On this patch of the target, the residue that stands out is a glutamate near the start of a helix. It carries a negative charge, yet aromatic, aliphatic and polar side chains of the binder all gather around it. Much of what follows concerns how a binder can satisfy that acid while covering the greasy helix face beside it.

The target is a cysteine methyltransferase from Kosmotoga sp., possibly only one domain of it. The binder is a nanobody, a single antibody domain that grips mainly with three loops, CDR1, CDR2 and CDR3. Every structure and every outcome described here was computed; nothing was measured at the bench.

Target sequence: MQKRSLFKKIYDAVKLIPAGRVTTYGQIGKYIGCSAKYVGYALSSLNRSDVPWHRVINSKGRISIKNIEGYYLQRQLLEQEGIIFKEDNSVDLEQYIYKFDNIEHNILE

Starting nanobody sequence: QVQLQESGGGLVQPGGSLRLSCAASGRTDNIESMSWFRQAPGKEREFVAVAIWVGGSTFYADSVQGRFTVSRDDAKNTVYLQMNSLKPEDTAVYYCAILQRRPSGGFQSYWGQGTQVTVSA

Here is the predicted structure of the unmutated complex.
Amino acid sequence: MQKRSLFKKIYDAVKLIPAGRVTTYGQIGKYIGCSAKYVGYALSSLNRSDVPWHRVINSKGRISIKNIEGYYLQRQLLEQEGIIFKEDNSVDLEQYIYKFDNIEHNILE
Amino acid sequence: QVQLQESGGGLVQPGGSLRLSCAASGRTDNIESMSWFRQAPGKEREFVAVAIWVGGSTFYADSVQGRFTVSRDDAKNTVYLQMNSLKPEDTAVYYCAILQRRPSGGFQSYWGQGTQVTVSA
Repeated sequence: MQKRSLFKKIYDAVKLIPAGRVTTYGQIGKYIGCSAKYVGYALSSLNRSDVPWHRVINSKGRISIKNIEGYYLQRQLLEQEGIIFKEDNSVDLEQYIYKFDNIEHNILE
Repeated sequence: QVQLQESGGGLVQPGGSLRLSCAASGRTDNIESMSWFRQAPGKEREFVAVAIWVGGSTFYADSVQGRFTVSRDDAKNTVYLQMNSLKPEDTAVYYCAILQRRPSGGFQSYWGQGTQVTVSA
């Protein structure tokens, strides 16, 4: 019951990220009030097609997916949206980061 | 449990064409994407192309852009790789891979056995 509600909140937050922007697991965690690890768990459990999961990357600006098919799927989706990867396979988070509007609300918990 | 069967490889002269097929069978619901990778002797496996199942978008590695085309036949759960203007550098074993969304969440991948493409005079 609580797990489904928290997953929904995480998915709704990810849906706010516009094309051409990214955020991190930690940024979602701060916005929702949960750990970055739990955000990763929710996204890895995703069974919906309407959540732009590809716009979530790690705090080093890198894709976290380990398998090569998933990595290239996420990379191609981001590149199609105009995100440029550096030679070390990271993106410039300062350039592309999406910041949530209500971040102070979740910090006060 | 998905089985992938590649076919269509062979020997071809530079400038020639080949068409590869990858047929998926078994539990083929919830496909996220089907991809082509290749591996030349002594090199790491590299991305060639991907077909995203919903929406039908396709993407290509820079080295094959404009020469290779991915298409699909949904009724047969098959993707094709049309390879035109082939170069000796395209010589490799070509692998098909499927990325499938699990009902419990997350992704599961499956790989075919590969098909040899050799481009030589």

Both chains are numbered sequentially from their first residue. The glutamate is the target's Glu69. In the starting model, the binder's Ser109 (CDR3) hydrogen-bonded to it, as did the framework residue Trp111, while Phe37 and Leu99 lay against it. Further along the helix, the binder's Ile52 and Phe59 (CDR2) covered the target's Leu73, Leu77, Gln76 and Gln80. At the other end, CDR3 reached the target's loops: Arg101 hydrogen-bonded to the backbone of Leu46, Gly106 paired backbone to backbone with Ser44, and Phe107 rested on Trp53.

Each mutant below was built on the best sequence so far, called the parent sequence.

## Mutant 1: p.Ser109Glu

Binding by the p.Ser109Glu variant was predicted to trail far behind that of the parent sequence. The binder's Ser109 sat in CDR3, hydrogen-bonded to the target's Glu69 and in close contact with it. The replacement put a second acid beside the first, and two negative charges probably repelled each other. The model of the mutant was too uncertain to show any new contacts. The parent sequence stayed as it was.

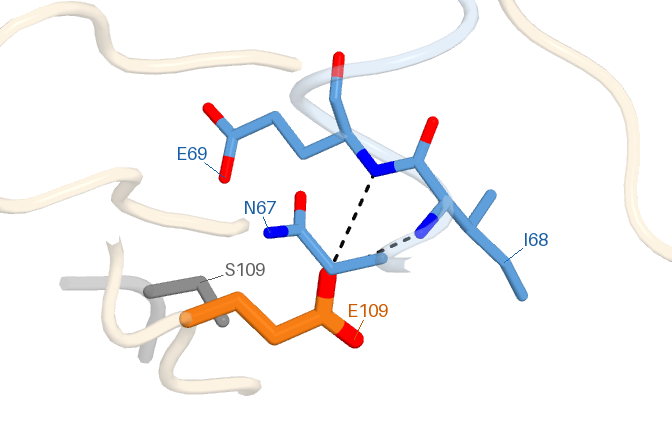
Close-up of p.Ser109Glu beside the target's Asn67, Ile68 and Glu69, with the old side chain in gray, the new one in orange and the target's residues in blue. Throughout, dashed lines are the polar contacts of just the one model drawn; only those that persist from model to model count as bonds in the text.

## Mutant 2: p.Ser33Thr + p.Pro103Glu + p.Ser109Gly

Predicted affinity (p.Ser33Thr + p.Pro103Glu + p.Ser109Gly): a decline from the parent sequence. In the parent, the binder's Ser33 (CDR1) only grazed the target's Leu73, and Pro103 (CDR3) made similarly light contact with Asn47. Ser109 had the most to lose, because glycine has no side chain with which to bond to Glu69. That may have contributed, but the three replacements were not separated, and no reliable interface was modelled. The parent was kept.

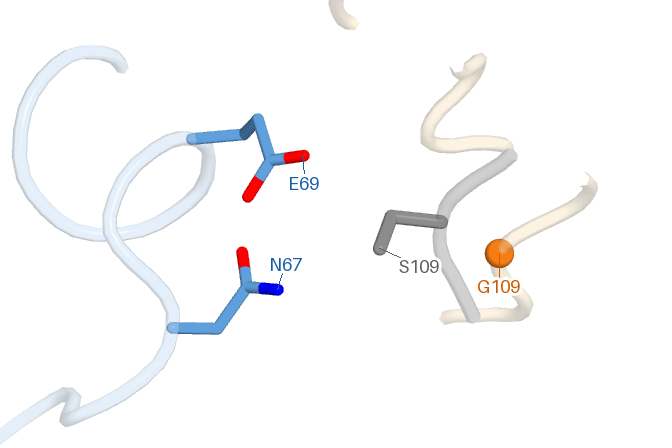
Close-up of p.Ser109Gly beside the target's Asn67 and Glu69.

## Mutant 3: p.Leu99Phe + p.Gly106Leu + p.Ser109Gly

The p.Leu99Phe + p.Gly106Leu + p.Ser109Gly variant showed much poorer predicted binding than the parent sequence. All three positions lay in CDR3. Leu99 had rested on the target's Glu69, Gly106 had paired through its backbone with Ser44, and Ser109 had hydrogen-bonded to Glu69. The replacements added bulk at two positions and removed a polar group at the third, so a poorer fit was plausible. Which of them mattered most could not be told, and the mutant was dropped.

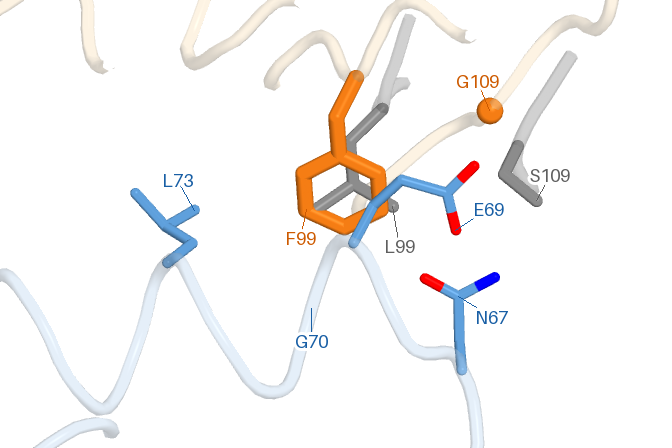
Close-up of p.Leu99Phe and p.Ser109Gly beside the target's Asn67, Glu69, Gly70 and Leu73.

## Mutant 4: p.Ser33Thr + p.Pro103Arg + p.Ser109Gly

Binding by the p.Ser33Thr + p.Pro103Arg + p.Ser109Gly variant was predicted to fall far short of the parent sequence's. This was the second mutant again with one difference: position 103, near the target's Asn47, received arginine instead of glutamate. In this company, arginine was predicted to be the worse of the two. With no dependable pose for either, the contacts did not explain the gap. The loss of the Ser109 hydroxyl was common to both. The parent sequence remained in place.

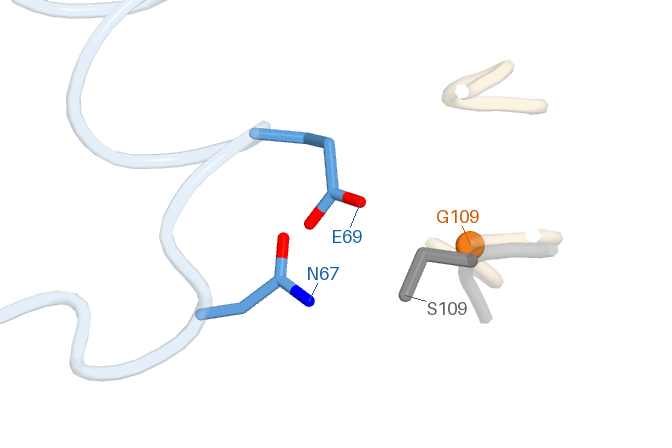
Close-up of p.Ser109Gly, here from the mutant with arginine at position 103, beside the target's Asn67 and Glu69.

## Mutant 5: p.Ser33Lys

Predicted affinity (p.Ser33Lys): a large decline from the parent sequence. This replacement stood alone, so the predicted loss belonged to it. The binder's Ser33, in CDR1, had touched the target's Leu73 only lightly. Lysine is long and positively charged, and a greasy leucine offers nothing to pair with that charge, which may be why the change was unwelcome. The modelled interface was not trustworthy enough to show where the lysine went. The parent was retained.

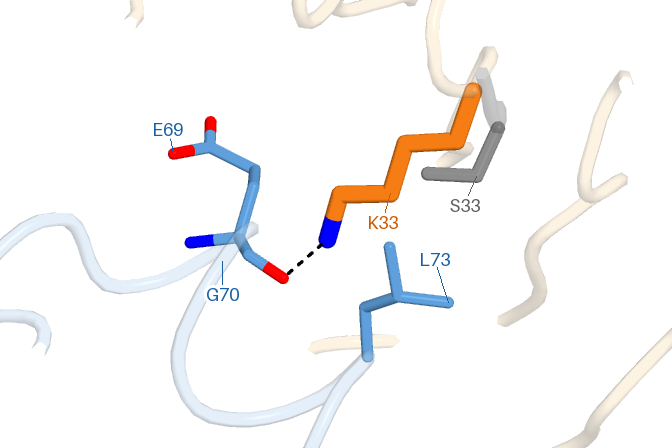
Close-up of p.Ser33Lys beside the target's Glu69, Gly70 and Leu73.

## Mutant 6: p.Pro103Arg + p.Ser104Gly + p.Ser109Asn

The p.Pro103Arg + p.Ser104Gly + p.Ser109Asn variant showed much poorer predicted binding than the parent sequence. Pro103 and Ser104, both in CDR3, had brushed the target's Asn47 and Ser45. Ser109 held the hydrogen bond to Glu69. Asparagine is also polar, but it is larger than serine and may not have fitted the same space. That remained a guess, since three changes arrived together and the pose was unreliable. None was carried forward.

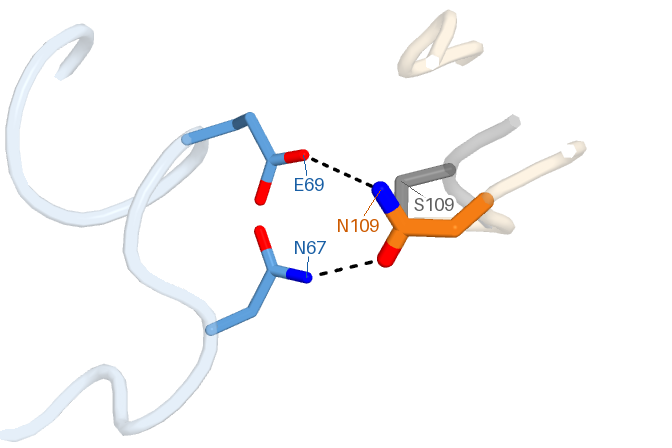
Close-up of p.Ser109Asn beside the target's Asn67 and Glu69.

## Mutant 7: p.Ser57Arg + p.Leu99Lys + p.Ser109Pro

Binding by the p.Ser57Arg + p.Leu99Lys + p.Ser109Pro variant was predicted to trail far behind that of the parent sequence. The binder's Ser57, in CDR2, had made slight contact with the target's Gln80. In CDR3, Leu99 had lain against Glu69, and Ser109 had hydrogen-bonded to it. Lysine could in principle attract that acid, but proline has no hydroxyl to replace serine's, which may have cost more. No confident contacts emerged to test the idea, and the parent stood.

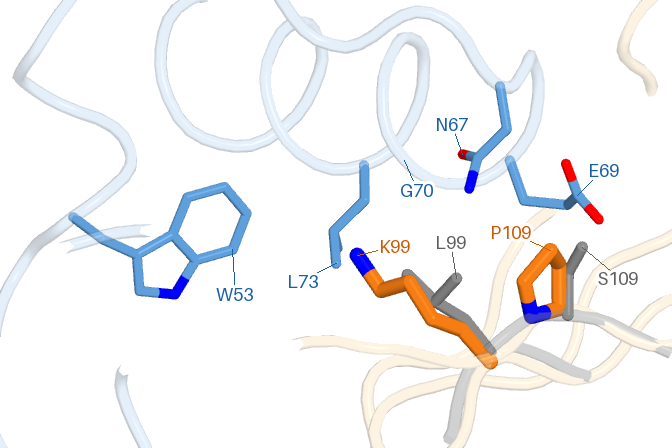
Close-up of p.Leu99Lys and p.Ser109Pro, laid onto the earlier design's pose, beside the target's Trp53, Asn67, Glu69, Gly70 and Leu73.

## Mutant 8: p.Gly106Leu

Predicted affinity (p.Gly106Leu): a large decline from the parent sequence. Here the replacement was tested alone. The binder's Gly106 had met the target's Ser44 through a hydrogen bond between the two backbones. Leucine keeps a backbone but adds a bulky side chain where glycine had none, and that bulk probably hindered the close approach. The mutant's own interface could not be modelled with confidence. Glycine therefore stayed in the parent sequence.

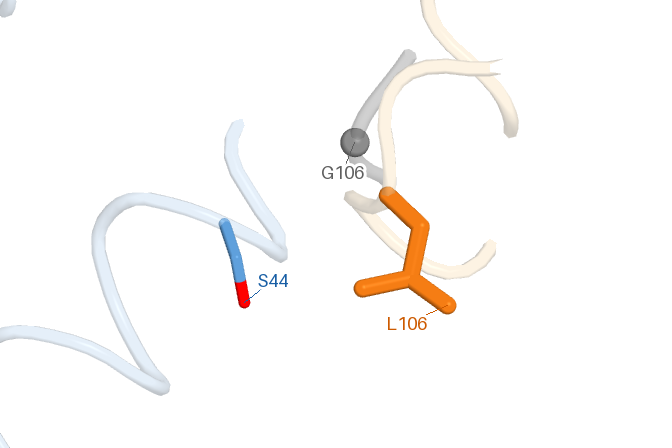
Close-up of p.Gly106Leu beside the target's Ser44.

## Mutant 9: p.Gly105Ile + p.Gly106Glu + p.Phe107Asp

The p.Gly105Ile + p.Gly106Glu + p.Phe107Asp variant showed much poorer predicted binding than the parent sequence. These three neighbors formed the tip of CDR3. Gly105 had skimmed the target's Ser44, Ser45 and Leu46, Gly106 had paired with the backbone of Ser44, and Phe107 had rested on Trp53. The mutant traded two small residues for larger ones and an aromatic ring for an acid. Loss of the ring's greasy surface against Trp53 may have hurt, though the effects could not be divided. The parent continued unchanged.

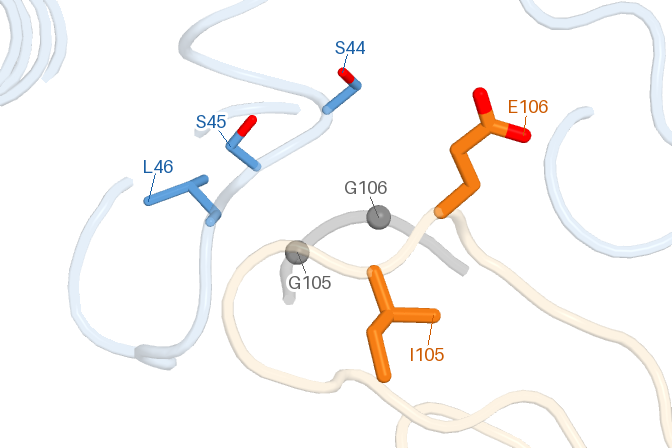
Close-up of p.Gly105Ile and p.Gly106Glu beside the target's Ser44, Ser45 and Leu46.

## Mutant 10: p.Phe59Pro + p.Phe107Tyr + p.Ser109Ala

Binding by the p.Phe59Pro + p.Phe107Tyr + p.Ser109Ala variant was predicted to be far weaker than that of the parent sequence. The binder's Phe59, in CDR2, had covered the target's Gln76 and Gln80, while Phe107 had sat on Trp53. Alanine at 109 is close to serine in size but lacks the hydroxyl, so it could not keep the side-chain hydrogen bond to Glu69. That loss was one likely contributor among three changes. Without a firm pose, nothing more could be assigned, and the parent was kept.

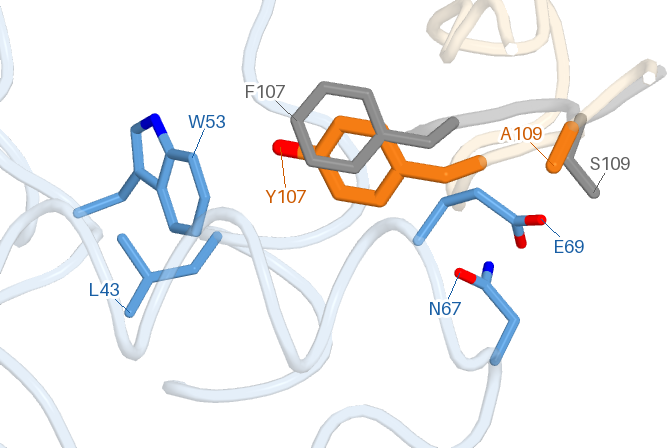
Close-up of p.Phe107Tyr and p.Ser109Ala beside the target's Leu43, Trp53, Asn67 and Glu69.

## Mutant 11: p.Phe59Tyr + p.Gly105Leu + p.Ser109Phe

Predicted affinity (p.Phe59Tyr + p.Gly105Leu + p.Ser109Phe): a large decline from the parent sequence. Tyrosine at 59 kept an aromatic ring near the target's Gln76 and Gln80. Leucine at 105 added bulk where glycine had only skimmed Ser44, Ser45 and Leu46. Phenylalanine at 109 replaced a small polar residue with a large greasy one that could not hydrogen-bond to Glu69 through its side chain, a plausible source of trouble. The combination hid the individual effects, and it was not adopted.

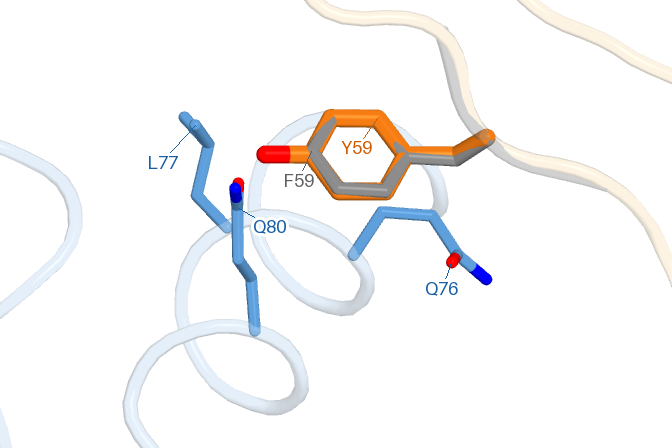
Close-up of p.Phe59Tyr, laid onto the earlier design's pose, beside the target's Gln76, Leu77 and Gln80.

## Mutant 12: p.Ser57Arg + p.Leu99Ile + p.Phe107Pro

The p.Ser57Arg + p.Leu99Ile + p.Phe107Pro variant showed essentially unchanged predicted binding. Its contacts could be read. Isoleucine at 99 still lay against the target's Glu69, as expected of a side chain so similar to leucine. Arginine at 57 shifted a faint contact from Gln80 to Leu77. Proline at 107 gave up Trp53 and rested on Ser44 instead. Together, the contacts kept and exchanged may have balanced out. With no gain predicted, the parent sequence was not updated.

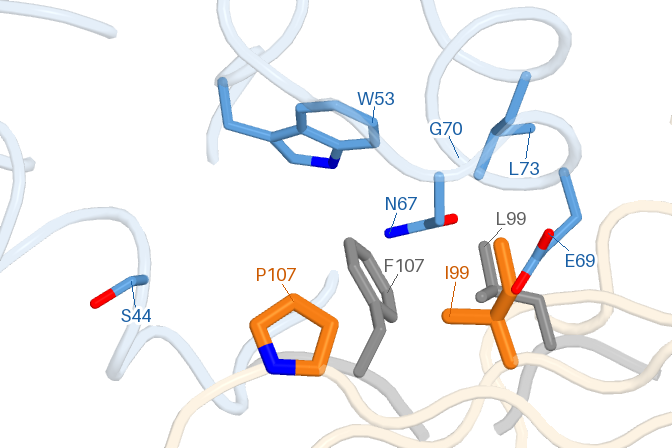
Close-up of p.Leu99Ile and p.Phe107Pro beside the target's Ser44, Trp53, Asn67, Glu69, Gly70 and Leu73.

## Mutant 13: p.Trp53Lys + p.Gln108Arg + p.Ser109Gly

Binding by the p.Trp53Lys + p.Gln108Arg + p.Ser109Gly variant was predicted to trail far behind that of the parent sequence. The binder's own Trp53, in CDR2, should not be confused with the target's Trp53. Neither it nor the binder's Gln108 had held a steady contact with the target. Ser109 had, and glycine again removed the side chain that bonded to Glu69, a likely part of the loss. The two added positive charges may also have mattered, but the model could not say. The parent persisted.

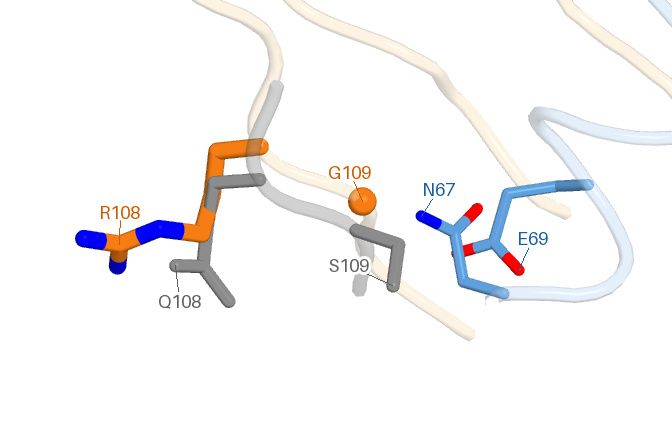
Close-up of p.Ser109Gly and p.Gln108Arg beside the target's Asn67 and Glu69.

## Mutant 14: p.Phe107Tyr

Predicted affinity (p.Phe107Tyr): a large decline from the parent sequence. This single replacement added only a hydroxyl to the ring that had rested on the target's Trp53. Tyrosine is still aromatic, so the extra polar group, perhaps poorly accommodated there, was the natural suspect. Proline, which had no such group, had been tolerated at 107 in an earlier combination. The pose was too doubtful to confirm this, and phenylalanine stayed.

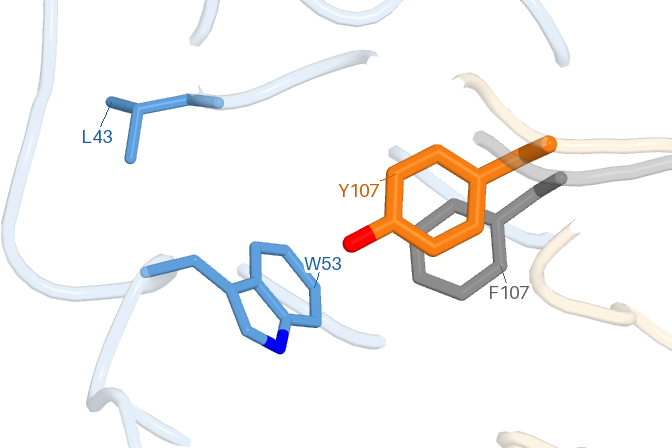
Close-up of p.Phe107Tyr beside the target's Leu43 and Trp53.

## Mutant 15: p.Ala97Ser + p.Gly105Asp + p.Ser109Asp

The p.Ala97Ser + p.Gly105Asp + p.Ser109Asp variant showed much poorer predicted binding than the parent sequence. The binder's Ala97, in CDR3, had just reached the target's Glu69, and Gly105 had lightly touched Ser44, Ser45 and Leu46. Aspartate at 109 set a negative charge close to Glu69, as glutamate had in the first mutant, and repulsion was again a reasonable inference. The other two changes could have added to the loss. None was carried forward.

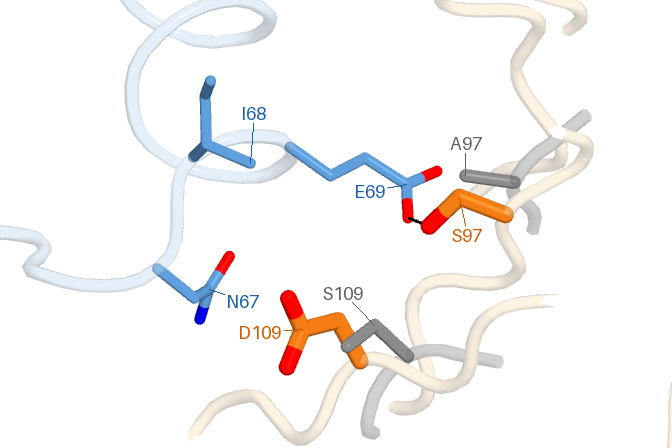
Close-up of p.Ser109Asp and p.Ala97Ser beside the target's Asn67, Ile68 and Glu69.

## Mutant 16: p.Ser57Glu + p.Gly105Trp + p.Ser109Asn

Binding by the p.Ser57Glu + p.Gly105Trp + p.Ser109Asn variant was predicted to fall far below that of the parent sequence. Ser57 had made a slight contact with the target's Gln80. Gly105 lay close to Ser44, Ser45 and Leu46, where tryptophan, the largest side chain, replaced the smallest and probably crowded the loop. Asparagine at 109 was a further change beside Glu69. The three could not be disentangled, and the parent was left alone.

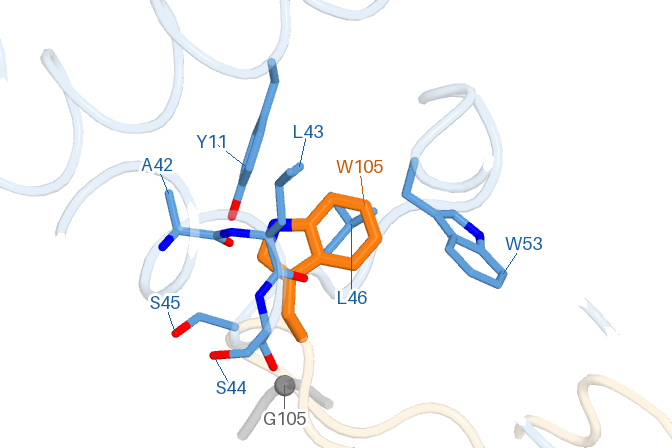
Close-up of p.Gly105Trp, laid onto the earlier design's pose, beside the target's Tyr11, Ala42, Leu43, Ser44, Ser45, Leu46 and Trp53.

## Mutant 17: p.Ile52Arg

Predicted affinity (p.Ile52Arg): an improvement over the parent sequence. The binder's Ile52, in CDR2, had covered the target's Leu73 and Leu77. Arginine still covered both, probably with the greasy stretch of its long side chain. Elsewhere in the model, the binder's Val54 now met the target's Ser49, Phe59 reached Leu77, and Leu99 touched Gly70. These extra contacts may have helped, although why they followed from this replacement was not clear. Arginine at 52 was carried forward into a new parent sequence.

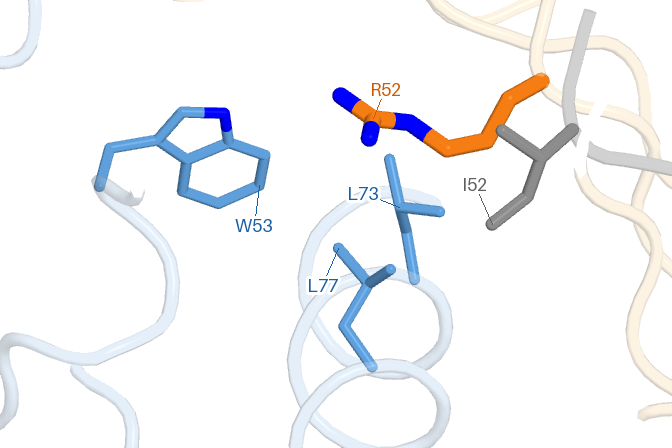
Close-up of p.Ile52Arg beside the target's Trp53, Leu73 and Leu77.

## Mutant 18: p.Val50Met + p.Arg52Ile + p.Phe59Arg

The p.Val50Met + p.Arg52Ile + p.Phe59Arg variant showed much better predicted binding than the parent sequence. All three replacements lay in CDR2, and one restored the original isoleucine at 52, which again covered the target's Leu73 and Leu77. Methionine, longer than valine, spread over Tyr72, Leu73 and Gln76. Arginine at 59 formed a salt bridge with Glu79, hydrogen-bonded to Gln76 and still lay against Gln80.

Other binder residues shifted too. Ser57 gained a hydrogen bond to Gln80, Leu99 moved from Gly70 to Leu73, and the backbone of Pro103 hydrogen-bonded to Asn47. Val54 lost Ser49, and Phe107 lost a contact with Ile65. The new charge pairing was an attractive explanation, but the three changes were never separated. All were carried forward.

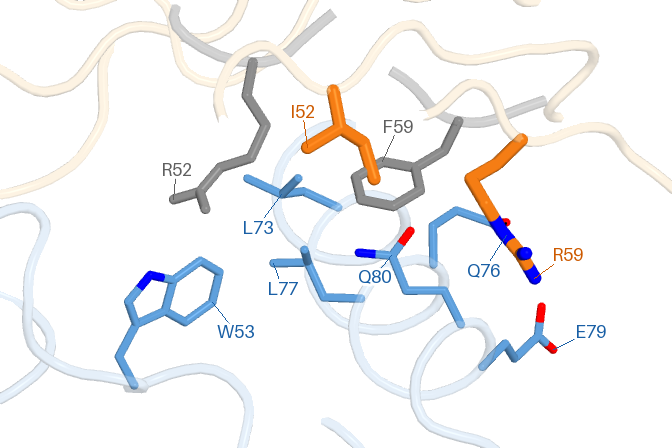
Close-up of p.Phe59Arg and p.Arg52Ile beside the target's Trp53, Leu73, Gln76, Leu77, Glu79 and Gln80.

## Mutant 19: p.Ser109Asn

Binding by the p.Ser109Asn variant was predicted to trail far behind that of the parent sequence. In the new parent, the binder's Ser109 hydrogen-bonded to both Asn67 and Glu69 of the target. Asparagine kept the bond to Asn67 and stayed in contact with Glu69, but lost the hydrogen bond to that acid. Farther away, the binder's Phe47 lost Gln76 and Arg59 lost Gln80, while Ile52 gained Gln76. The larger side chain may have disturbed a closely fitted spot. The parent kept its serine.

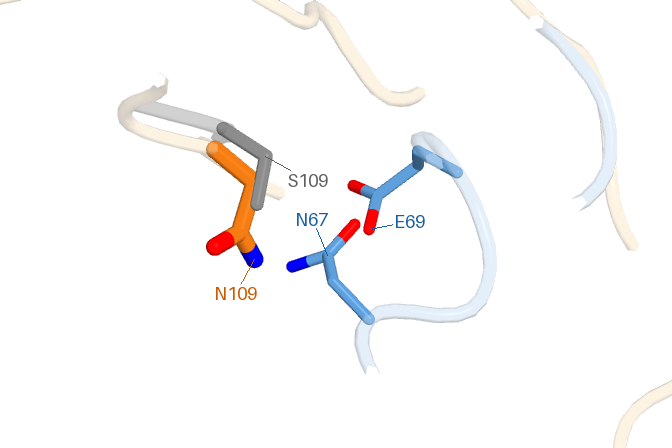
Close-up of p.Ser109Asn beside the target's Asn67 and Glu69.

## The best sequence and what this target wanted

The best sequence overall was the one produced by p.Val50Met + p.Arg52Ile + p.Phe59Arg. It differed from the starting nanobody only by methionine at 50 and arginine at 59, and its predicted binding was far better.

Best nanobody sequence: QVQLQESGGGLVQPGGSLRLSCAASGRTDNIESMSWFRQAPGKEREFVAMAIWVGGSTRYADSVQGRFTVSRDDAKNTVYLQMNSLKPEDTAVYYCAILQRRPSGGFQSYWGQGTQVTVSA

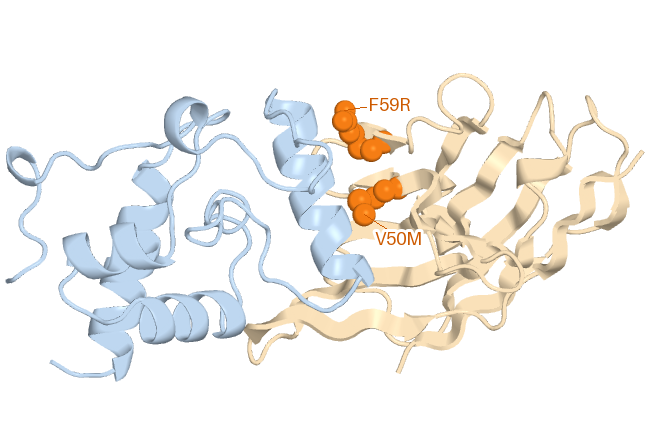
The whole final complex, with the target in pale blue, the binder in pale orange and the side chains that differ from the start shown as orange spheres.

The predictions favored a small, polar serine at 109, facing the target's Glu69 and Asn67. Glutamate and asparagine each failed there alone. Glycine, alanine, proline, phenylalanine and aspartate appeared only in losing combinations, so the case against them was weaker.

Along the helix, the predictions favored greasy cover for Leu73 and Leu77 from position 52, where isoleucine and arginine both served, depending on their surroundings. Methionine at 50 and arginine at 59 belonged to the strongest combination, with arginine well placed to pair with Glu79, but their separate shares remained unknown. A lysine at 33, close to Leu73, was best avoided.

At the CDR3 tip, glycine at 106 looked important, since leucine alone was predicted to be costly. Larger residues at 105 appeared only in losing combinations, which made its glycine a sensible but unproven choice. Phenylalanine at 107 was favored over tyrosine, though proline passed in one combination. At 99, leucine worked and isoleucine was tolerated in that same combination.

Phe37, Phe47, Trp111, Glu32 and Arg101 held contacts in the final model but were never varied. Keeping them was the cautious choice, not a tested lesson.